Engineer: The target is a bacterial Hpt domain-containing protein, possibly just one domain of it: MTGDGLSSPVDLSYLQEYTDGDTEMIASLLDVFRETVSESLEVLKSAIQDPSMASWKSAAHKLKGAAGYVGATHMKALCDTAQNMDEGTLEEKQARFNEILYSYERVTLFLKERKL

The starting nanobody, numbered sequentially along its chain, is: QVQLVESGGGVVQTGDSLMLSCTVSGHISGILILGWFRQTPRKQREFVAAIRYKSGRTIYGNSVKGRFTVSRDNAKNMVYLRMNSLKPEDTAVYFCAVFRLGYDSYGDTVIEVYWGQGTQVTVSS

Analyst: All structures and binding effects here are inferred by computation, not observed.

Engineer: Binder L32, in CDR1, rests against target V32 and Y69. Is the L32→F variant predicted to bind more strongly or more weakly than the starting sequence?

Analyst: Far more weakly, so the change is dropped. No reliable binding pose emerges, perhaps because a rigid ring cannot fit where leucine does.

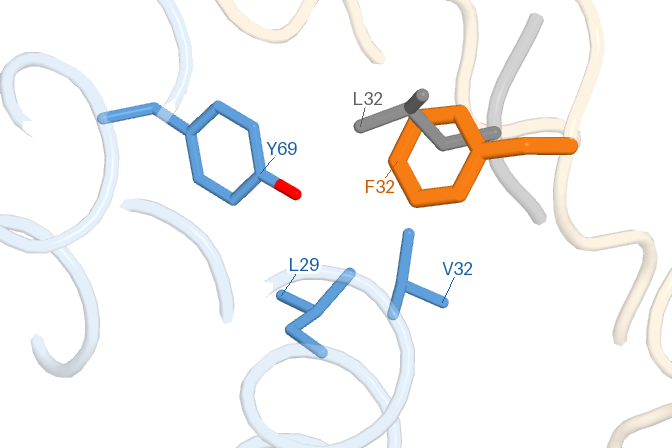
L32→F near target V32 and Y69, with the old side chain gray, the new one orange and target residues blue. The close-ups each come from a single predicted structure, whose polar contacts are dashed; the description keeps to bonds found in a majority of the models.

Engineer: In CDR3, V110 lies against target Y18 and V113 grazes it. Will V110→I with V113→T engage the target more strongly?

Analyst: Yes, by prediction, and this becomes the parent sequence. I110 keeps the Y18 contact, while T113 hydrogen-bonds to that residue's backbone. Extra nonpolar surface or the new hydroxyl could help, but their effects aren't separated.

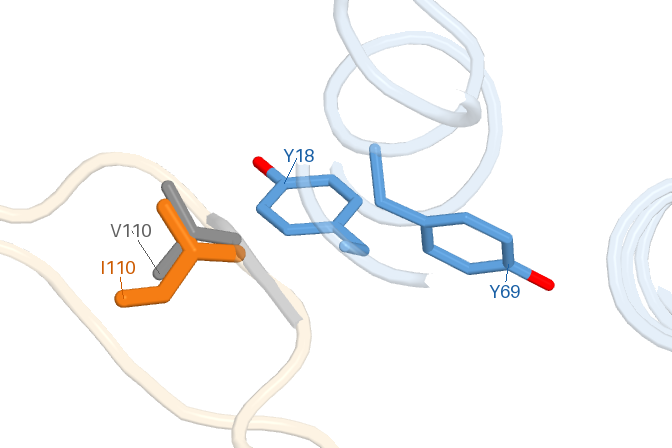
V110→I near target Y18 and Y69.

Engineer: Also in CDR3, F99 contacts target T19 and M25, and T109 contacts G65. True or false: F99→Y with T109→S would outperform the parent sequence.

Analyst: True in the predictions, so both are carried forward. Y99 keeps the same partners. S109 stays against G65 and hydrogen-bonds to the backbone of target G65 and Y69, while binder I111 gains contact with target L29. Serine may nestle closer to the helix, though either change could explain the gain.

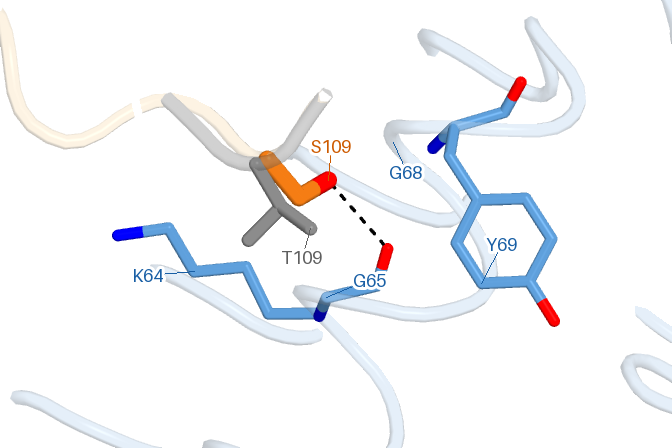
T109→S near target K64, G65, G68 and Y69.

Engineer: Y99 touches target T19 and M25, and I111, in CDR3, touches Y18, L29 and Y69. Would Y99→F with I111→L lose grip?

Analyst: Yes, its predicted grip loosens greatly, and neither is kept. F99 trades T19 for Y18, and L111 loses L29. Binder I110 also leaves target Y18, although binder Y103 picks up target H61. The hydrophobic cluster may depend on isoleucine's shape, but the lost tyrosine hydroxyl could matter too.

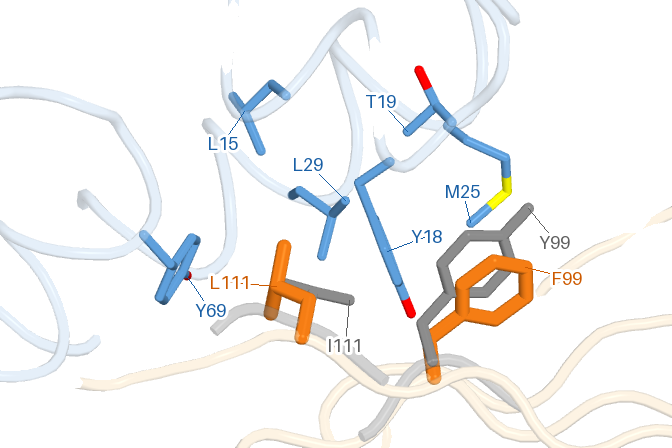
I111→L and Y99→F near target Y18, T19, M25, L29 and Y69.

Engineer: R57, in CDR2, has no consistent target contact. Is the R57→K variant stronger or weaker?

Analyst: Neither, it is predicted about on par, so the parent sequence stands. Lysine only brushes target D31, and exchanging positive side chains at the periphery probably alters little.

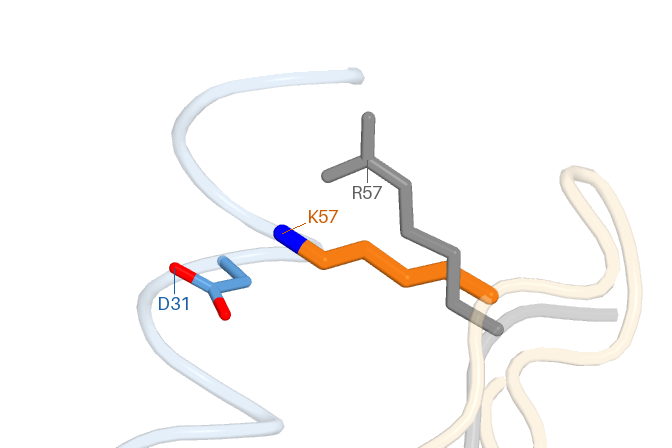
R57→K near target D31.

Engineer: R52, in CDR2, lies against target D31 and V32 and forms salt bridges with D31 and E35. Will R52→T let the binder engage more strongly?

Analyst: Yes, more strongly in the model, and it joins the parent sequence. T52 keeps only the V32 contact, so the contacts alone don't explain the gain. Exposed salt bridges can be worth little once the costs of shedding water and immobilizing arginine are paid, and a shorter residue may leave room for its neighbors.

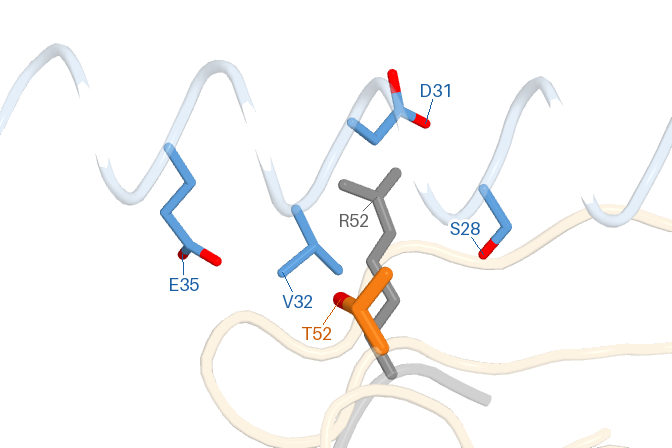
R52→T near target S28, D31, V32 and E35.

Engineer: Binder L32 sits against target V32 and Y69, and Y99 now against just M25. True or false: L32→F with Y99→A would outperform the parent sequence.

Analyst: False, it is predicted to underperform badly, and both are discarded. There is no dependable pose. L32→F was already damaging alone, so this says little about alanine at 99.

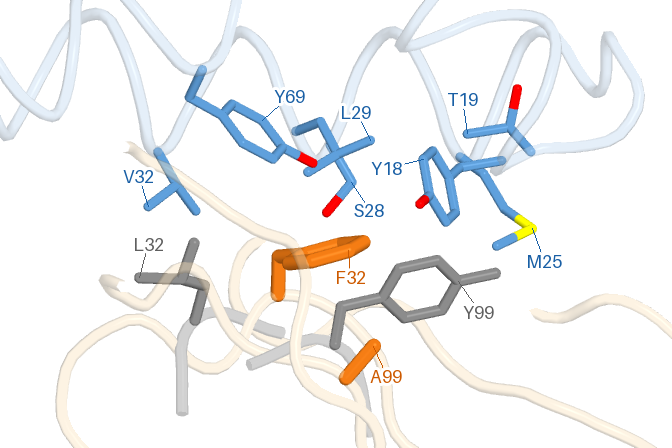
L32→F and Y99→A near target M25, V32 and Y69.

Engineer: I33, in CDR1, contacts target M25, S28, L29 and V32, while A50, in CDR2, skims M25 and S28. Would I33→W with A50→T lose grip?

Analyst: Yes, the modelled grip is far looser, with no convincing pose, so neither stays. Both add bulk against the same stretch of helix. Crowding seems likely, though either change could be responsible.

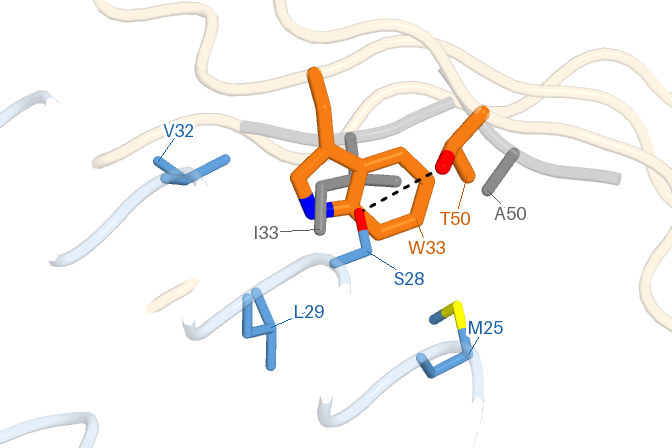
I33→W and A50→T near target M25, S28, L29 and V32.

Engineer: I59, in CDR2, touches target E24, and I110 touches Y18. Is I59→P with I110→M stronger or weaker?

Analyst: Neither, the prediction is about level, and the parent sequence stays. P59 only grazes E24 and S28, M110 keeps Y18, and binder framework residue F47 loses target D22. Both positions seem to allow some variation, unless the effects cancel.

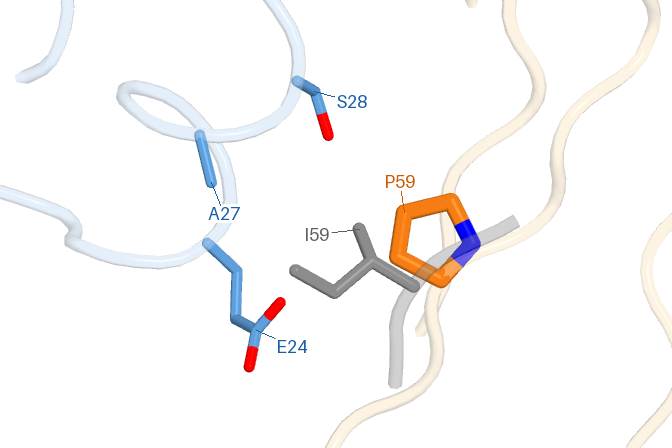
I59→P near target E24, A27 and S28.

Engineer: D108, in CDR3, forms a salt bridge with target K76. Will D108→E engage the target more strongly?

Analyst: No, about as strongly by prediction, so D108 remains. Glutamate makes the same bridge, and the flexible lysine can presumably accommodate either length.

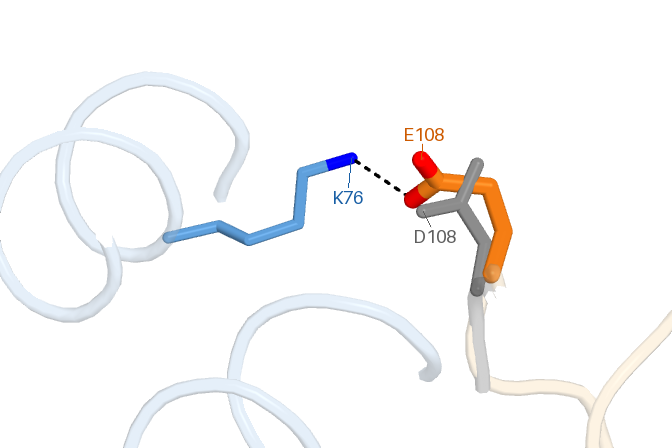
D108→E near target K76.

Engineer: With T52 in place, binder R57 now forms a salt bridge with target D31. True or false: R57→K would outperform this parent sequence.

Analyst: False, the two are predicted to tie, and R57 stays. Lysine lies against D31 and preserves the bridge, suggesting that either positive group serves.

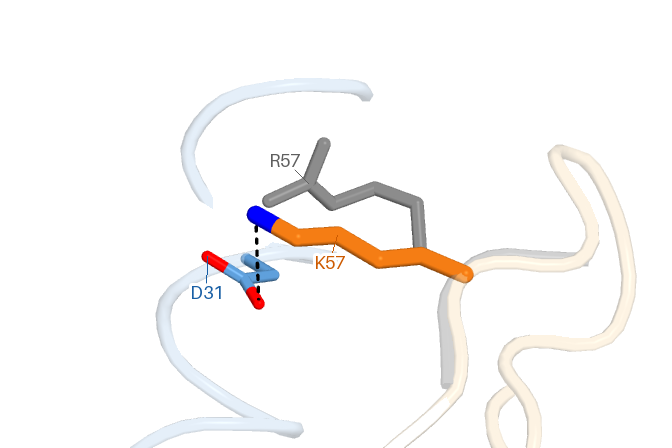
R57→K near target D31.

Engineer: Y99 contacts target M25. S109 sits on target G65 and hydrogen-bonds to the backbone of G65 and Y69. Would Y99→E with S109→V lose grip?

Analyst: Yes, the expected grip weakens sharply, so both are dropped. No trustworthy pose is found. Glutamate brings charge beside a nonpolar methionine, and valine has no hydroxyl to offer the backbone. Either could be costly.

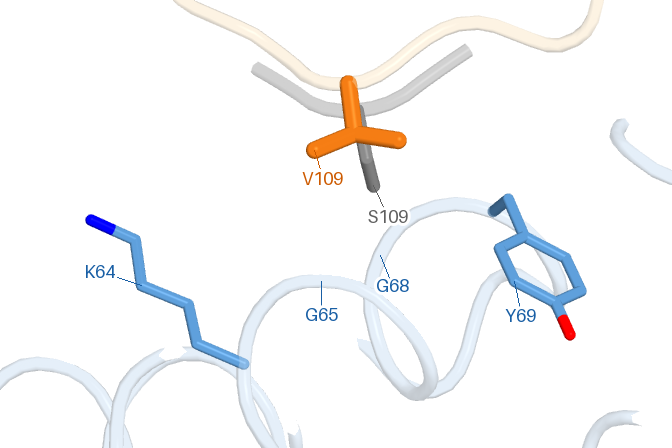
S109→V near target K64, G65, G68 and Y69, with the variant laid onto the earlier design's pose.

Engineer: Take binder L32, against target V32 and Y69, and Y99, against M25. Is L32→Y with Y99→F stronger or weaker?

Analyst: Far weaker by prediction, without a settled pose, and the parent sequence holds. Every variant with a ring at binder position 32 has fared this way, which suggests limited room, though Y99→F may contribute here.

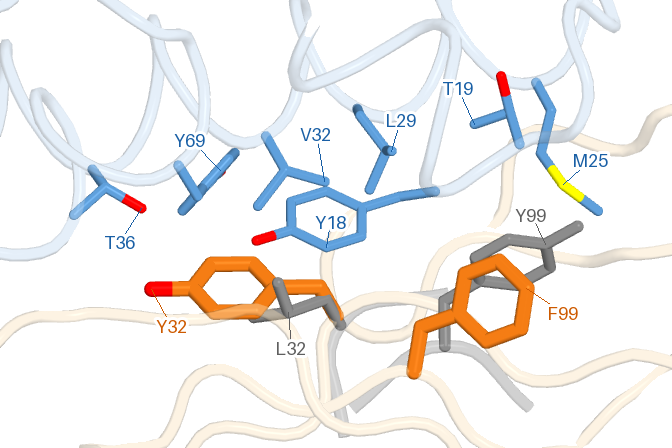
L32→Y and Y99→F near target M25, V32 and Y69.

Engineer: I59 touches target E24, and I111 touches Y18, L29 and Y69. Will I59→L with I111→R engage more strongly?

Analyst: No, much less strongly in the model, so neither is adopted. No credible pose appears. Burying arginine's charge among nonpolar groups is the likelier problem, since a variant with proline at 59 held up, but this pair doesn't isolate it.

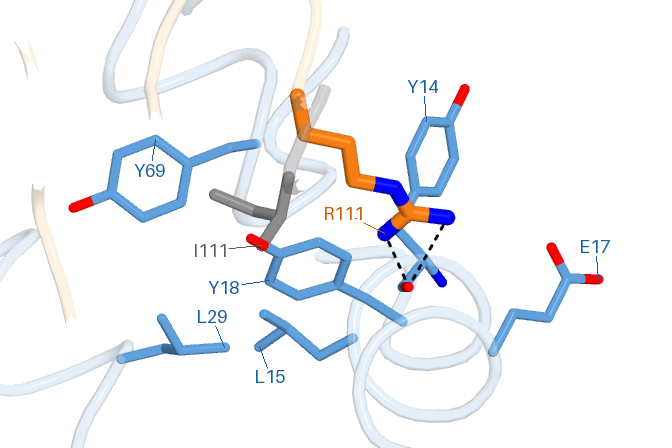
I111→R near target Y18, L29 and Y69.

Engineer: Consider I111 alone, between target Y18, L29 and Y69. True or false: I111→W would outperform the parent sequence.

Analyst: False, it is predicted to fall far behind, with no reliable pose, and I111 stays. Being hydrophobic is apparently not enough. Together with the leucine and arginine variants, this points to a site that selects for shape.

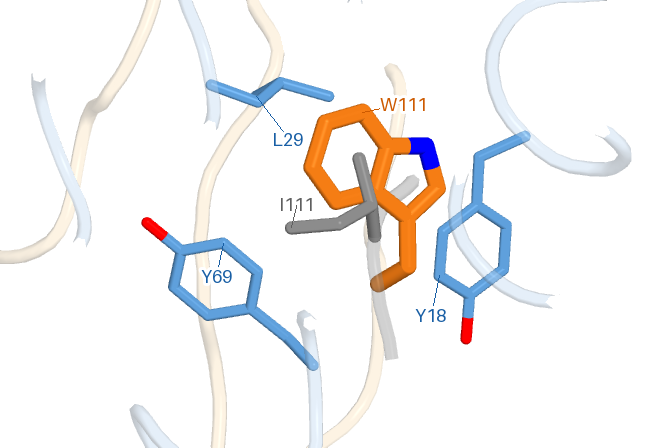
I111→W near target Y18, L29 and Y69.

Engineer: In the current parent sequence, T113 only brushes target Y18. Would T113→I lose grip?

Analyst: No, its predicted grip stays about the same, and T113 is retained. Isoleucine makes similarly light contact. The earlier hydrogen bond from T113 is already absent in the parent sequence, so the hydroxyl looks dispensable here.

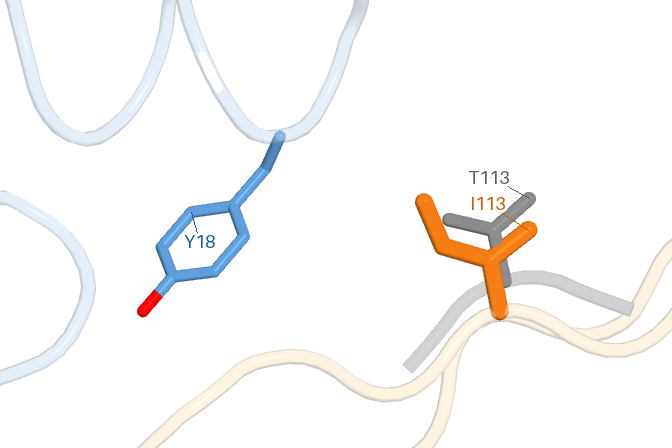
T113→I near target Y18.

Engineer: S109 rests on target G65 and hydrogen-bonds to the backbone of G65 and Y69. Is the S109→T variant stronger or weaker?

Analyst: Neither, it is predicted about on par, so S109 stays. Threonine keeps the G65 contact without the hydrogen bonds, so those seem unnecessary. That hints that F99→Y mattered in the earlier paired gain, although position 52 has changed since.

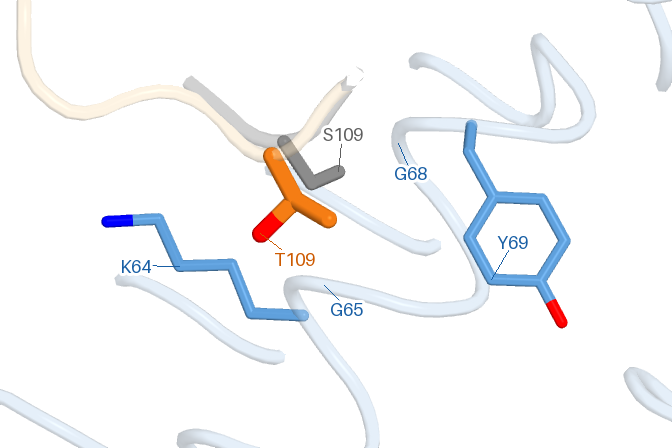
S109→T near target K64, G65, G68 and Y69.

Engineer: Which design is best overall?

Analyst: The one carrying R52→T, F99→Y, T109→S, V110→I and V113→T. It is predicted to bind far better than the start, with a confidently modelled interface: QVQLVESGGGVVQTGDSLMLSCTVSGHISGILILGWFRQTPRKQREFVAAITYKSGRTIYGNSVKGRFTVSRDNAKNMVYLRMNSLKPEDTAVYFCAVYRLGYDSYGDSIIETYWGQGTQVTVSS

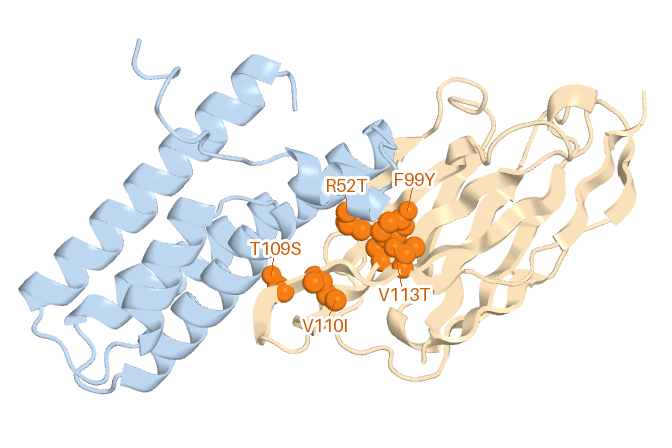
The whole final complex, with the target pale blue, the binder pale orange and side chains that differ from the start as orange spheres.

Engineer: What does this target want from a binder?

Analyst: The predictions favor close-fitting hydrophobic side chains against the helical surface formed by target Y18, M25, L29, V32 and Y69. Binder L32, I33 and I111 carry that core, with tyrosine the best-supported choice at 99. Binder F37, F47 and L101 add contacts but were never varied. The predictions also favor compact threonine over arginine at 52, and accept serine or threonine at 109 against target G65, and apparently isoleucine or methionine at 110 against Y18.

Around the edge, the modelled charges are complementary: arginine or lysine at binder 57 for target D31, aspartate or glutamate at 108 for target K76, and the untested binder K54 for target E39. Binder positions 59 and 113 appear more forgiving.

The predictions argue most clearly against aromatic rings at binder 32 and tryptophan at 111. From paired changes alone, they also caution against leucine or arginine at 111, added bulk at 33 and 50, and glutamate at 99 combined with valine at 109.